# Redesigning an antibody Fv against a Vagococcus acetyltransferase

The target was [ribosomal protein bS18]-alanine N-acetyltransferase from Vagococcus.

Target sequence: MIKHKEEYGKEELAQRLWQISQASFDYGSPWNVDQFLADINNPVSHYVLVEKVEKVIGYVVFHQVLDEAEVINIAVLPEFKGKKVAQELLEYGLKEIGENVQQVFLEVRETNDSAKGLYLKVGFEEIGRRKAYYHHPEEDGLVMRWQTN

Starting Fv, with the heavy chain (HC) and light chain (LC) each numbered sequentially: VH: EVQLQESGPSLVKPSQTLSLTCSVTGDSITDDFWSWIRKFPGNKLEYMGYISMEGRTEYHPSLKSRISITRDTSKNQHYLQLSSVTTEDTATYYCANDVVYYWGEGTLVTVSA VL: DIVLTQSPATLSVTPGDSVSLSCRASQSIGEDLHWYQQKSHESPRLLIKYASILESGIPSRFSGSGSGTDFTLSINSVETEDFGMYFCQQDYTDLDTFGGGTKLEIK

In silico complex, binder last:
Amino acid sequence: MIKHKEEYGKEELAQRLWQISQASFDYGSPWNVDQFLADINNPVSHYVLVEKVEKVIGYVVFHQVLDEAEVINIAVLPEFKGKKVAQELLEYGLKEIGENVQQVFLEVRETNDSAKGLYLKVGFEEIGRRKAYYHHPEEDGLVMRWQTN
Amino acid sequence: EVQLQESGPSLVKPSQTLSLTCSVTGDSITDDFWSWIRKFPGNKLEYMGYISMEGRTEYHPSLKSRISITRDTSKNQHYLQLSSVTTEDTATYYCANDVVYYWGEGTLVTVSA
Amino acid sequence: DIVLTQSPATLSVTPGDSVSLSCRASQSIGEDLHWYQQKSHESPRLLIKYASILESGIPSRFSGSGSGTDFTLSINSVETEDFGMYFCQQDYTDLDTFGGGTKLEIK
């Protein structure tokens, strides 16, 4: 079931998103709990969440500035890991944010073929490359863009 | 507990449309992805396609011209339609949630004149 | 399509033996591989998800390993209830595929 951040206590949600992020990334969560809490309180941040059996299992975060937005973070719990949950988060989120923005951007590791395929399927297109953008390991990043028209 | 039950005719004639129902209890069909999978004689499994939480569908390319997956959220049911069947469509048909924790019991559909 | 090749097709063993079942993908699929058991006249049952994560309620004699293209399901000390078909499945792409299966049978 798709949910939004306003349906939860902010401190409880920040802790839960940290748990999901900690379990999902190879080197742990890029944000700590306080950073999630601060971002939940940020008016430019838009959260789309997937809930199953009354627990959040995945999320996507957009930051909107003027008529543009950026996908900041997306994660799904490993036991629910699958392209389809992430696809649903992105498609729903883009439909919502697209009422207010003309373009949405993201960065992805150049070797992450699974994520690139997902982003292409939901309507992103590759528009550029940033040398040595990622670390641990060092890798180029691809810049992708989604447009409302 | 989530439970899935397939229902529909066990015998279908060639060139007709195979129609099956999956009834789901213990979960809302809008809370997951729901798929159809079939097992041929000889134990080959084929993933036929799915319907998403928001009602979007994706189909196996070999079936795309003759498959339809639909739902009725008020009945908590989703449906498989496969048109223009041949004897090669004889299989046990399963509905499943796409996180792959729950499978229905399966229903054998024989396509025969 | 990502092809999953399972070997051997049939494995005959005595209860108490330890066995390994192989699944090989036609391209790298990371860890997006799952293992199922199917006994006669039953639906498939999930054993291992994401190559190595044991599903809740599955005995600890089952384990999974591998990544990329080569994956293994191991059964330490086979019990009589373990005989049946074993399938691997990938969900790396939007449309899943299954291996051809390995039949584990009593010698």

All structures and binding effects described here were computed, not measured in a laboratory.

## Candidate 1

HC Asp31 to Gly was paired with HC Tyr50 to Trp. Asp31, in CDR-H1, had hydrogen-bonded to the backbone of target Met1, while Tyr50, in CDR-H2, lay against target Lys84.

Predicted affinity decreased, so the starting design remained the current lead. No reliable pose emerged. Glycine cannot make a side-chain hydrogen bond, and tryptophan may have crowded the lysine.

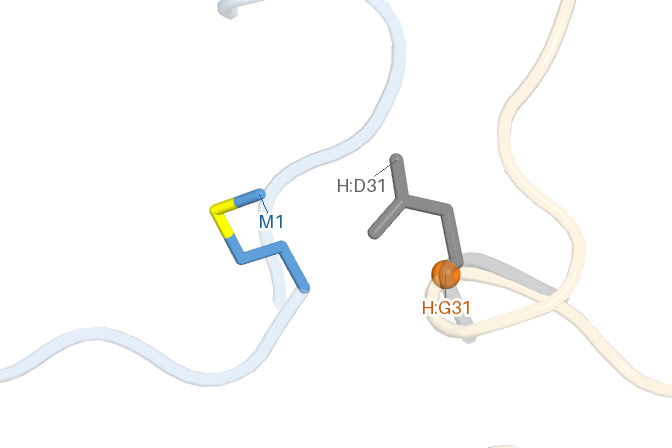
HC Asp31 to Gly near target Met1, with the old side chain gray, the new one orange and target residues blue. The close-ups each come from a single predicted structure, whose polar contacts are dashed; the text counts only contacts that most of the models share.

## Candidate 2

The substitutions were HC Asp32 to Tyr and HC Met53 to Lys. Asp32 (CDR-H1) had formed a salt bridge with target Lys52, and Met53 (CDR-H2) had rested on target Val50.

Computed binding went down sharply, and the pose became uncertain. Losing a charge pair and putting a charge against a hydrophobic residue could each have contributed.

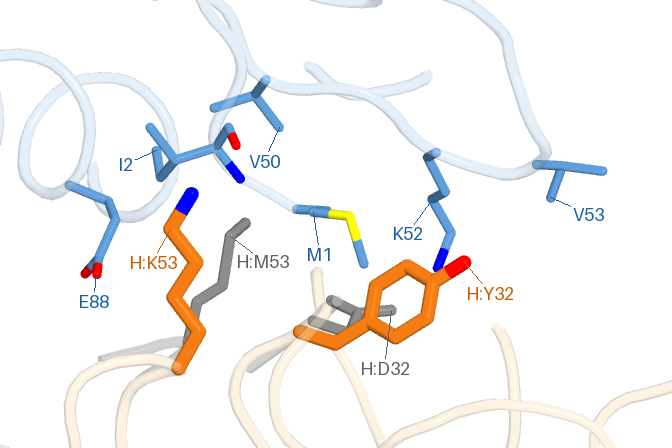
HC Met53 to Lys and Asp32 to Tyr, overlaid on the earlier pose near target Val50 and Lys52.

## Candidate 3

Next came HC Asp32 to Phe and HC Glu54 to Asp. Asp32 was target Lys52's partner. Glu54 (CDR-H2) had touched target Tyr92 and made a backbone hydrogen bond to target Glu88, despite sharing its charge.

This was a far poorer predicted binder, with no dependable pose. Phenylalanine probably gave up a useful salt bridge, while aspartate kept a negative charge near Glu88.

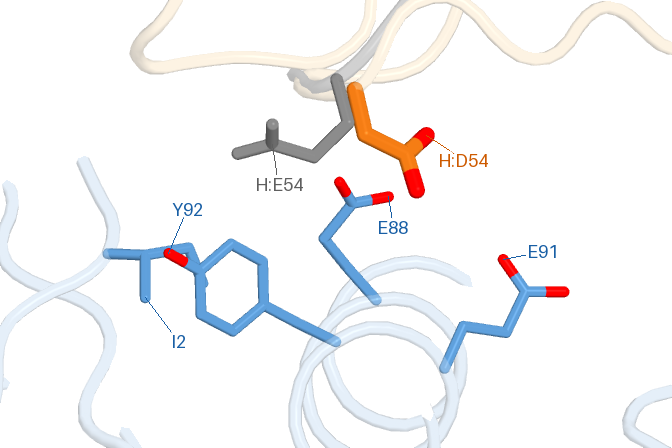
HC Glu54 to Asp, overlaid on the earlier pose beside target Glu88 and Tyr92.

## Candidate 4

HC Glu54 to Asp, beside target Glu88, was now combined with HC Asp98 to Ser. Asp98, in CDR-H3, had pressed against target Lys84 and formed a salt bridge with it.

The candidate was inferior by the score and could not be placed confidently. Serine may have been a weak replacement for the lysine's charged partner, though neither substitution was tested alone.

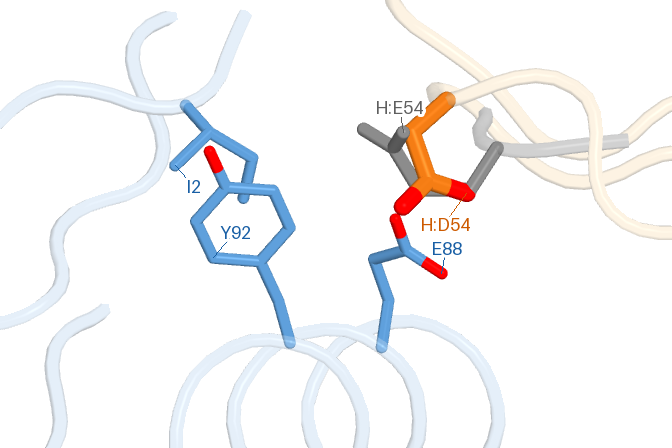
HC Glu54 to Asp with target Ile2, Glu88 and Tyr92.

## Candidate 5

This candidate changed HC Asp98 to Trp and LC Asp96 to Trp. Both aspartates, from CDR-H3 and CDR-L3 respectively, had made salt bridges with target Lys84.

A large predicted loss followed, without a trustworthy pose. Bulky neutral rings likely left the lysine's charge uncompensated and may have obstructed its pocket.

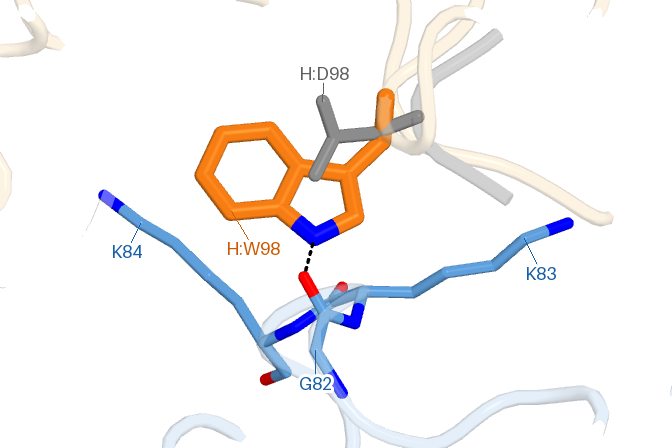
HC Asp98 to Trp beside target Gly82, Lys83 and Lys84.

## Candidate 6

HC Asp27 to Leu accompanied HC Arg56 to Gln. Asp27 (CDR-H1) had paired with target Lys52, and Arg56 (CDR-H2) with target Glu88 and Glu91.

Computed binding went down, and the binding mode was unclear. Both replacements were neutral, suggesting that charge matching mattered on at least one of these patches.

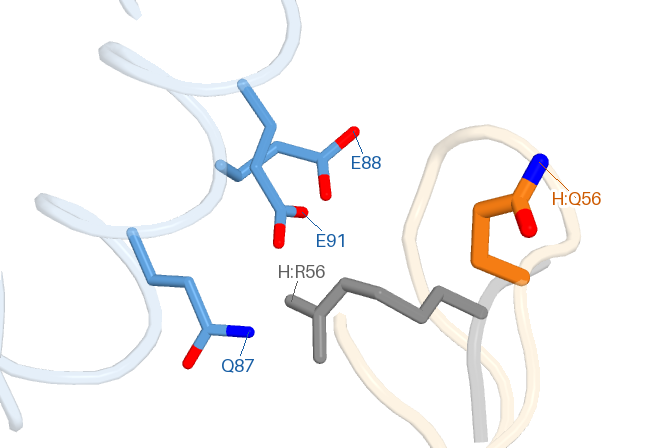
HC Arg56 to Gln near target Gln87, Glu88 and Glu91.

## Candidate 7

Within CDR-H1, HC Asp32 to Phe was joined by HC Phe33 to Leu. Asp32 had paired with target Lys52, while Phe33 had covered target Lys84, Val85 and Glu88.

Predicted affinity decreased steeply, with no convincing pose. Leucine may have covered less surface, but every candidate with an aromatic at HC position 32 had fared this badly, pointing to the lost aspartate as a likely factor.

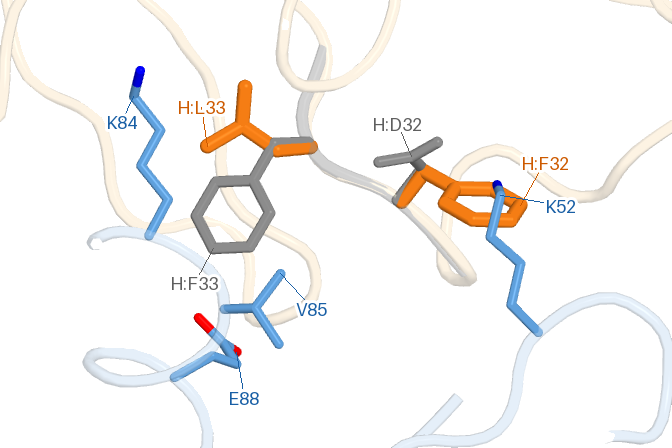
HC Phe33 to Leu and Asp32 to Phe, overlaid on the earlier pose with target Lys52, Lys84, Val85 and Glu88.

## Candidate 8

Here the substitutions were HC Met53 to Leu and HC Val99 to Leu. Met53 had contacted target Val50, and Val99, in CDR-H3, had leaned on target Phe80.

The result was a large predicted gain, and this became the current lead. Leu53 touched target Met1, Val50 and Glu88. Leu99 kept Phe80 and also reached target Lys52, Lys81 and Val85, while neighboring HC Asp98 gained a salt bridge to Lys81. Fuller hydrophobic packing was the likely reason, although the credit could not be divided between the leucines.

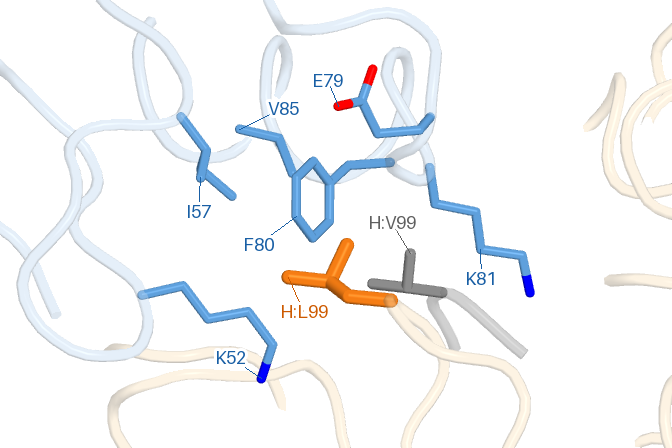
HC Val99 to Leu among target Lys52, Ile57, Phe80, Lys81 and Val85.

## Candidate 9

HC Glu54 to Arg, HC Arg56 to Thr and HC Leu99 to Ile came together. Glu54 had contacted target Ile2, Glu88 and Tyr92, Arg56 had bridged to target Glu88 and Glu91, and Leu99 had nestled by target Phe80.

The combination was far inferior by the score, and its pose was unresolved. Moving the arginine apparently did not replace its original salt bridges, or isoleucine's branching near the backbone may have spoiled the fit.

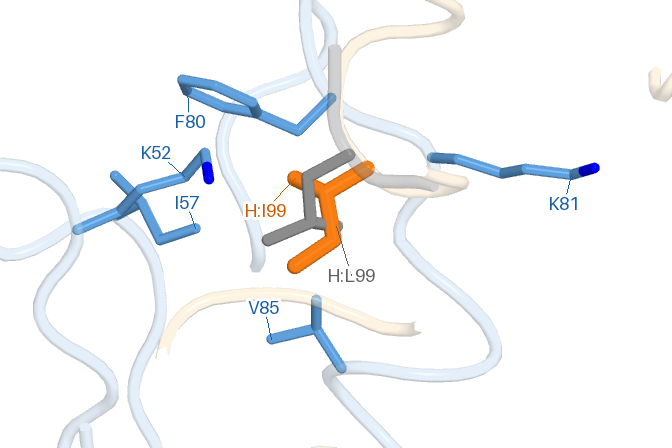
HC Leu99 to Ile near target Ile57, Phe80 and Val85.

## Candidate 10

The substitutions were HC Glu54 to Ser and LC Asp94 to Ser. Glu54 had sat against target Glu88 and Tyr92, while Asp94 (CDR-L3) had formed a salt bridge with target Lys121.

Predicted affinity increased, and both serines entered the current lead. Ser54 kept the backbone hydrogen bond to Glu88 and added one from its side chain. Ser94 hydrogen-bonded to Lys121 and, through its backbone, to target Lys84. A small neutral donor plausibly suited Glu88 better than the acids or long arginine tried there, though Ser94 may also have helped.

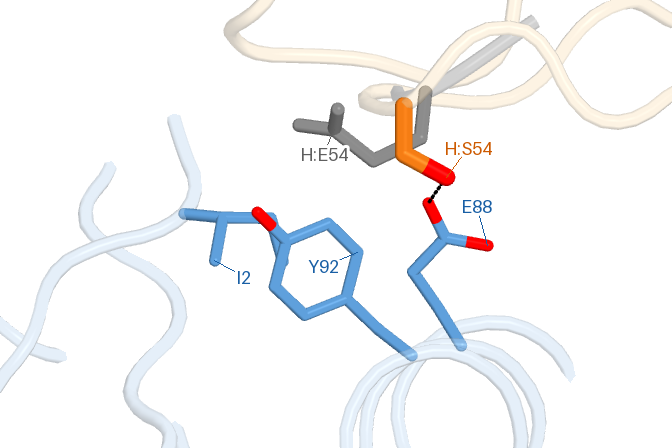
HC Glu54 to Ser beside target Ile2, Glu88 and Tyr92.

## Candidate 11

HC Leu53 to Phe was tried with LC Ser94 to Gln. Leu53 had touched target Met1, Val50 and Glu88, and Ser94 had hydrogen-bonded to target Lys84 and Lys121.

This was a poorer predicted binder than the current lead. Phe53 reached no new partners. Gln94 hydrogen-bonded to target Gln87 and rested against Lys121, but lost the serine's hydrogen bonds, perhaps an unfavorable trade.

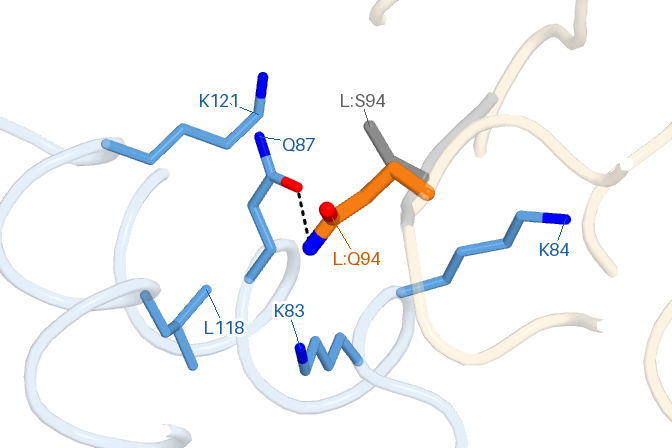
LC Ser94 to Gln near target Lys84, Gln87 and Lys121.

## Candidate 12

This candidate made HC Tyr101 to Pro in CDR-H3 and LC Asp91 to Thr in CDR-L3. Tyr101 had no consistent target contact, and Asp91 only grazed target Lys83.

Computed binding went up, and both substitutions were carried forward. Thr91 hydrogen-bonded to the backbone of target Gly82, a natural role for a short hydroxyl side chain. Pro101 merely brushed Lys83, so any benefit from it was probably indirect, perhaps through stiffening the loop.

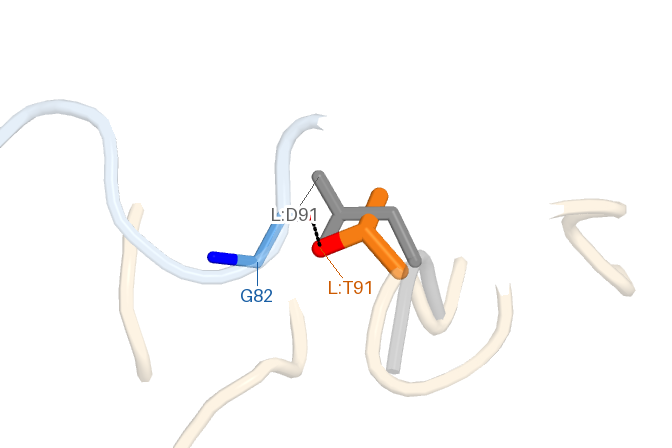
LC Asp91 to Thr beside target Gly82.

## Candidate 13

HC Leu53 to Met was combined with LC Glu31 to Asp and LC Asp32 to Val, both in CDR-L1. Leu53 now lay against target Met1 and Ile2, with a backbone hydrogen bond to target Glu88. Glu31 had no stable contact, and Asp32 skimmed target Lys81 and Gly82.

The candidate was superior by the score and became the current lead. Met53 kept leucine's contacts and added target Val50, Asp31 formed a salt bridge with Lys81, and Val32 only lightly touched Gly82. The new charge pair and the wider packing were both plausible contributors. Methionine's return also hinted that Leu99 had mattered more in candidate 8.

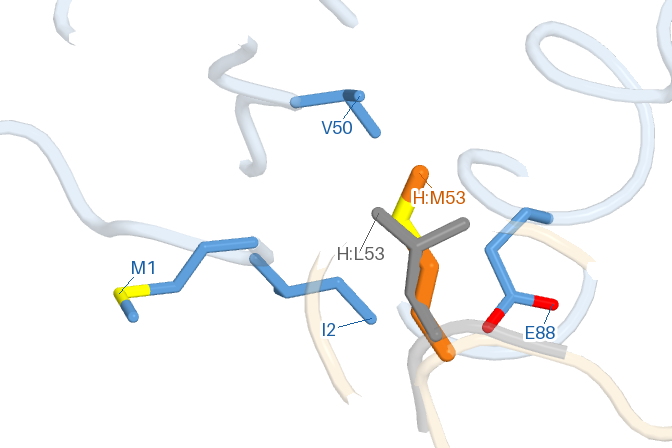
HC Leu53 to Met among target Met1, Ile2, Val50 and Glu88.

## Candidate 14

HC Asp98 to Arg was paired with LC Ser94 to Ala. Asp98 had made a salt bridge with target Lys84 and a backbone hydrogen bond to target Lys83. Ser94 had hydrogen-bonded to Lys84 and target Lys121.

Predicted affinity decreased greatly, and no credible pose remained. Arginine would probably be repelled by these lysines, and alanine lacked the hydroxyl for Lys121.

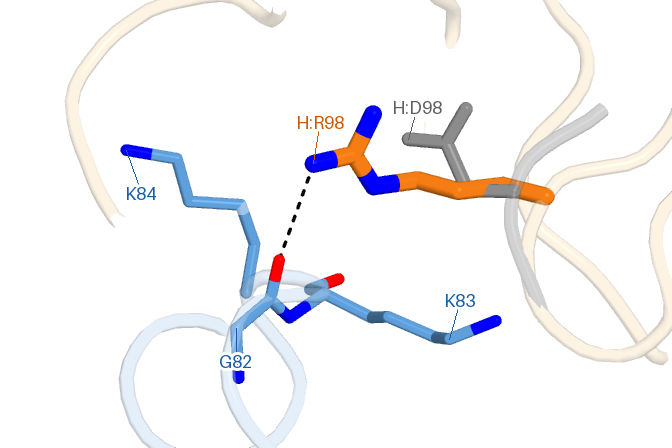
HC Asp98 to Arg near target Gly82, Lys83 and Lys84.

## The resulting design

Candidate 13 was the best overall, a far better predicted binder than the start, with a confidently modelled interface. It carried HC Ser54, Leu99 and Pro101, plus LC Asp31, Val32, Thr91 and Ser94.

Its sequence: VH: EVQLQESGPSLVKPSQTLSLTCSVTGDSITDDFWSWIRKFPGNKLEYMGYISMSGRTEYHPSLKSRISITRDTSKNQHYLQLSSVTTEDTATYYCANDLVPYWGEGTLVTVSA VL: DIVLTQSPATLSVTPGDSVSLSCRASQSIGDVLHWYQQKSHESPRLLIKYASILESGIPSRFSGSGSGTDFTLSINSVETEDFGMYFCQQTYTSLDTFGGGTKLEIK

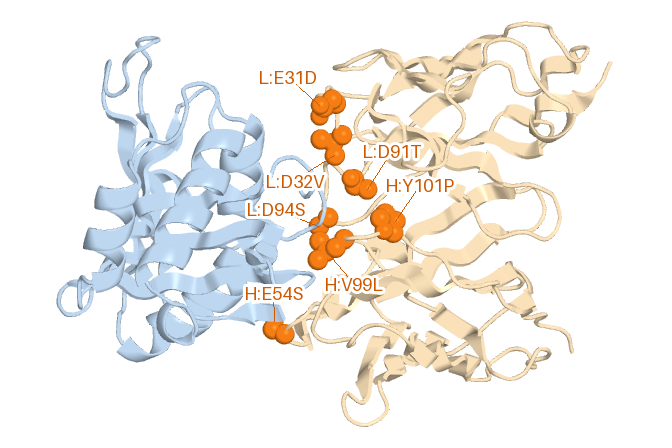
The final complex, with the target pale blue, the binder pale orange and side chains that differ from the start as orange spheres.

## What this target wants

The predictions favored acids facing the target's lysines: HC Asp27 and Asp32 at Lys52, HC Asp98 at Lys84, and LC Asp31 at Lys81. On the acidic helix, they favored HC Arg56 at target Glu88 and Glu91, with HC Ser52 and Ser54 hydrogen-bonding to Glu88. Small hydroxyl side chains also suited LC position 91, by target Gly82, and LC position 94, by target Lys121.

For packing, the favored residues were leucine at HC position 99 against target Phe80, and methionine or leucine at HC position 53 near target Met1 and Val50. Aromatic HC Phe33 and Tyr50 stayed against target Lys84.

The predictions disfavored aromatics in place of HC Asp32, serine, tryptophan or arginine in place of HC Asp98, neutralizing HC Arg56, and lysine or phenylalanine at HC position 53. Because substitutions always came in groups, each of these preferences remained an inference.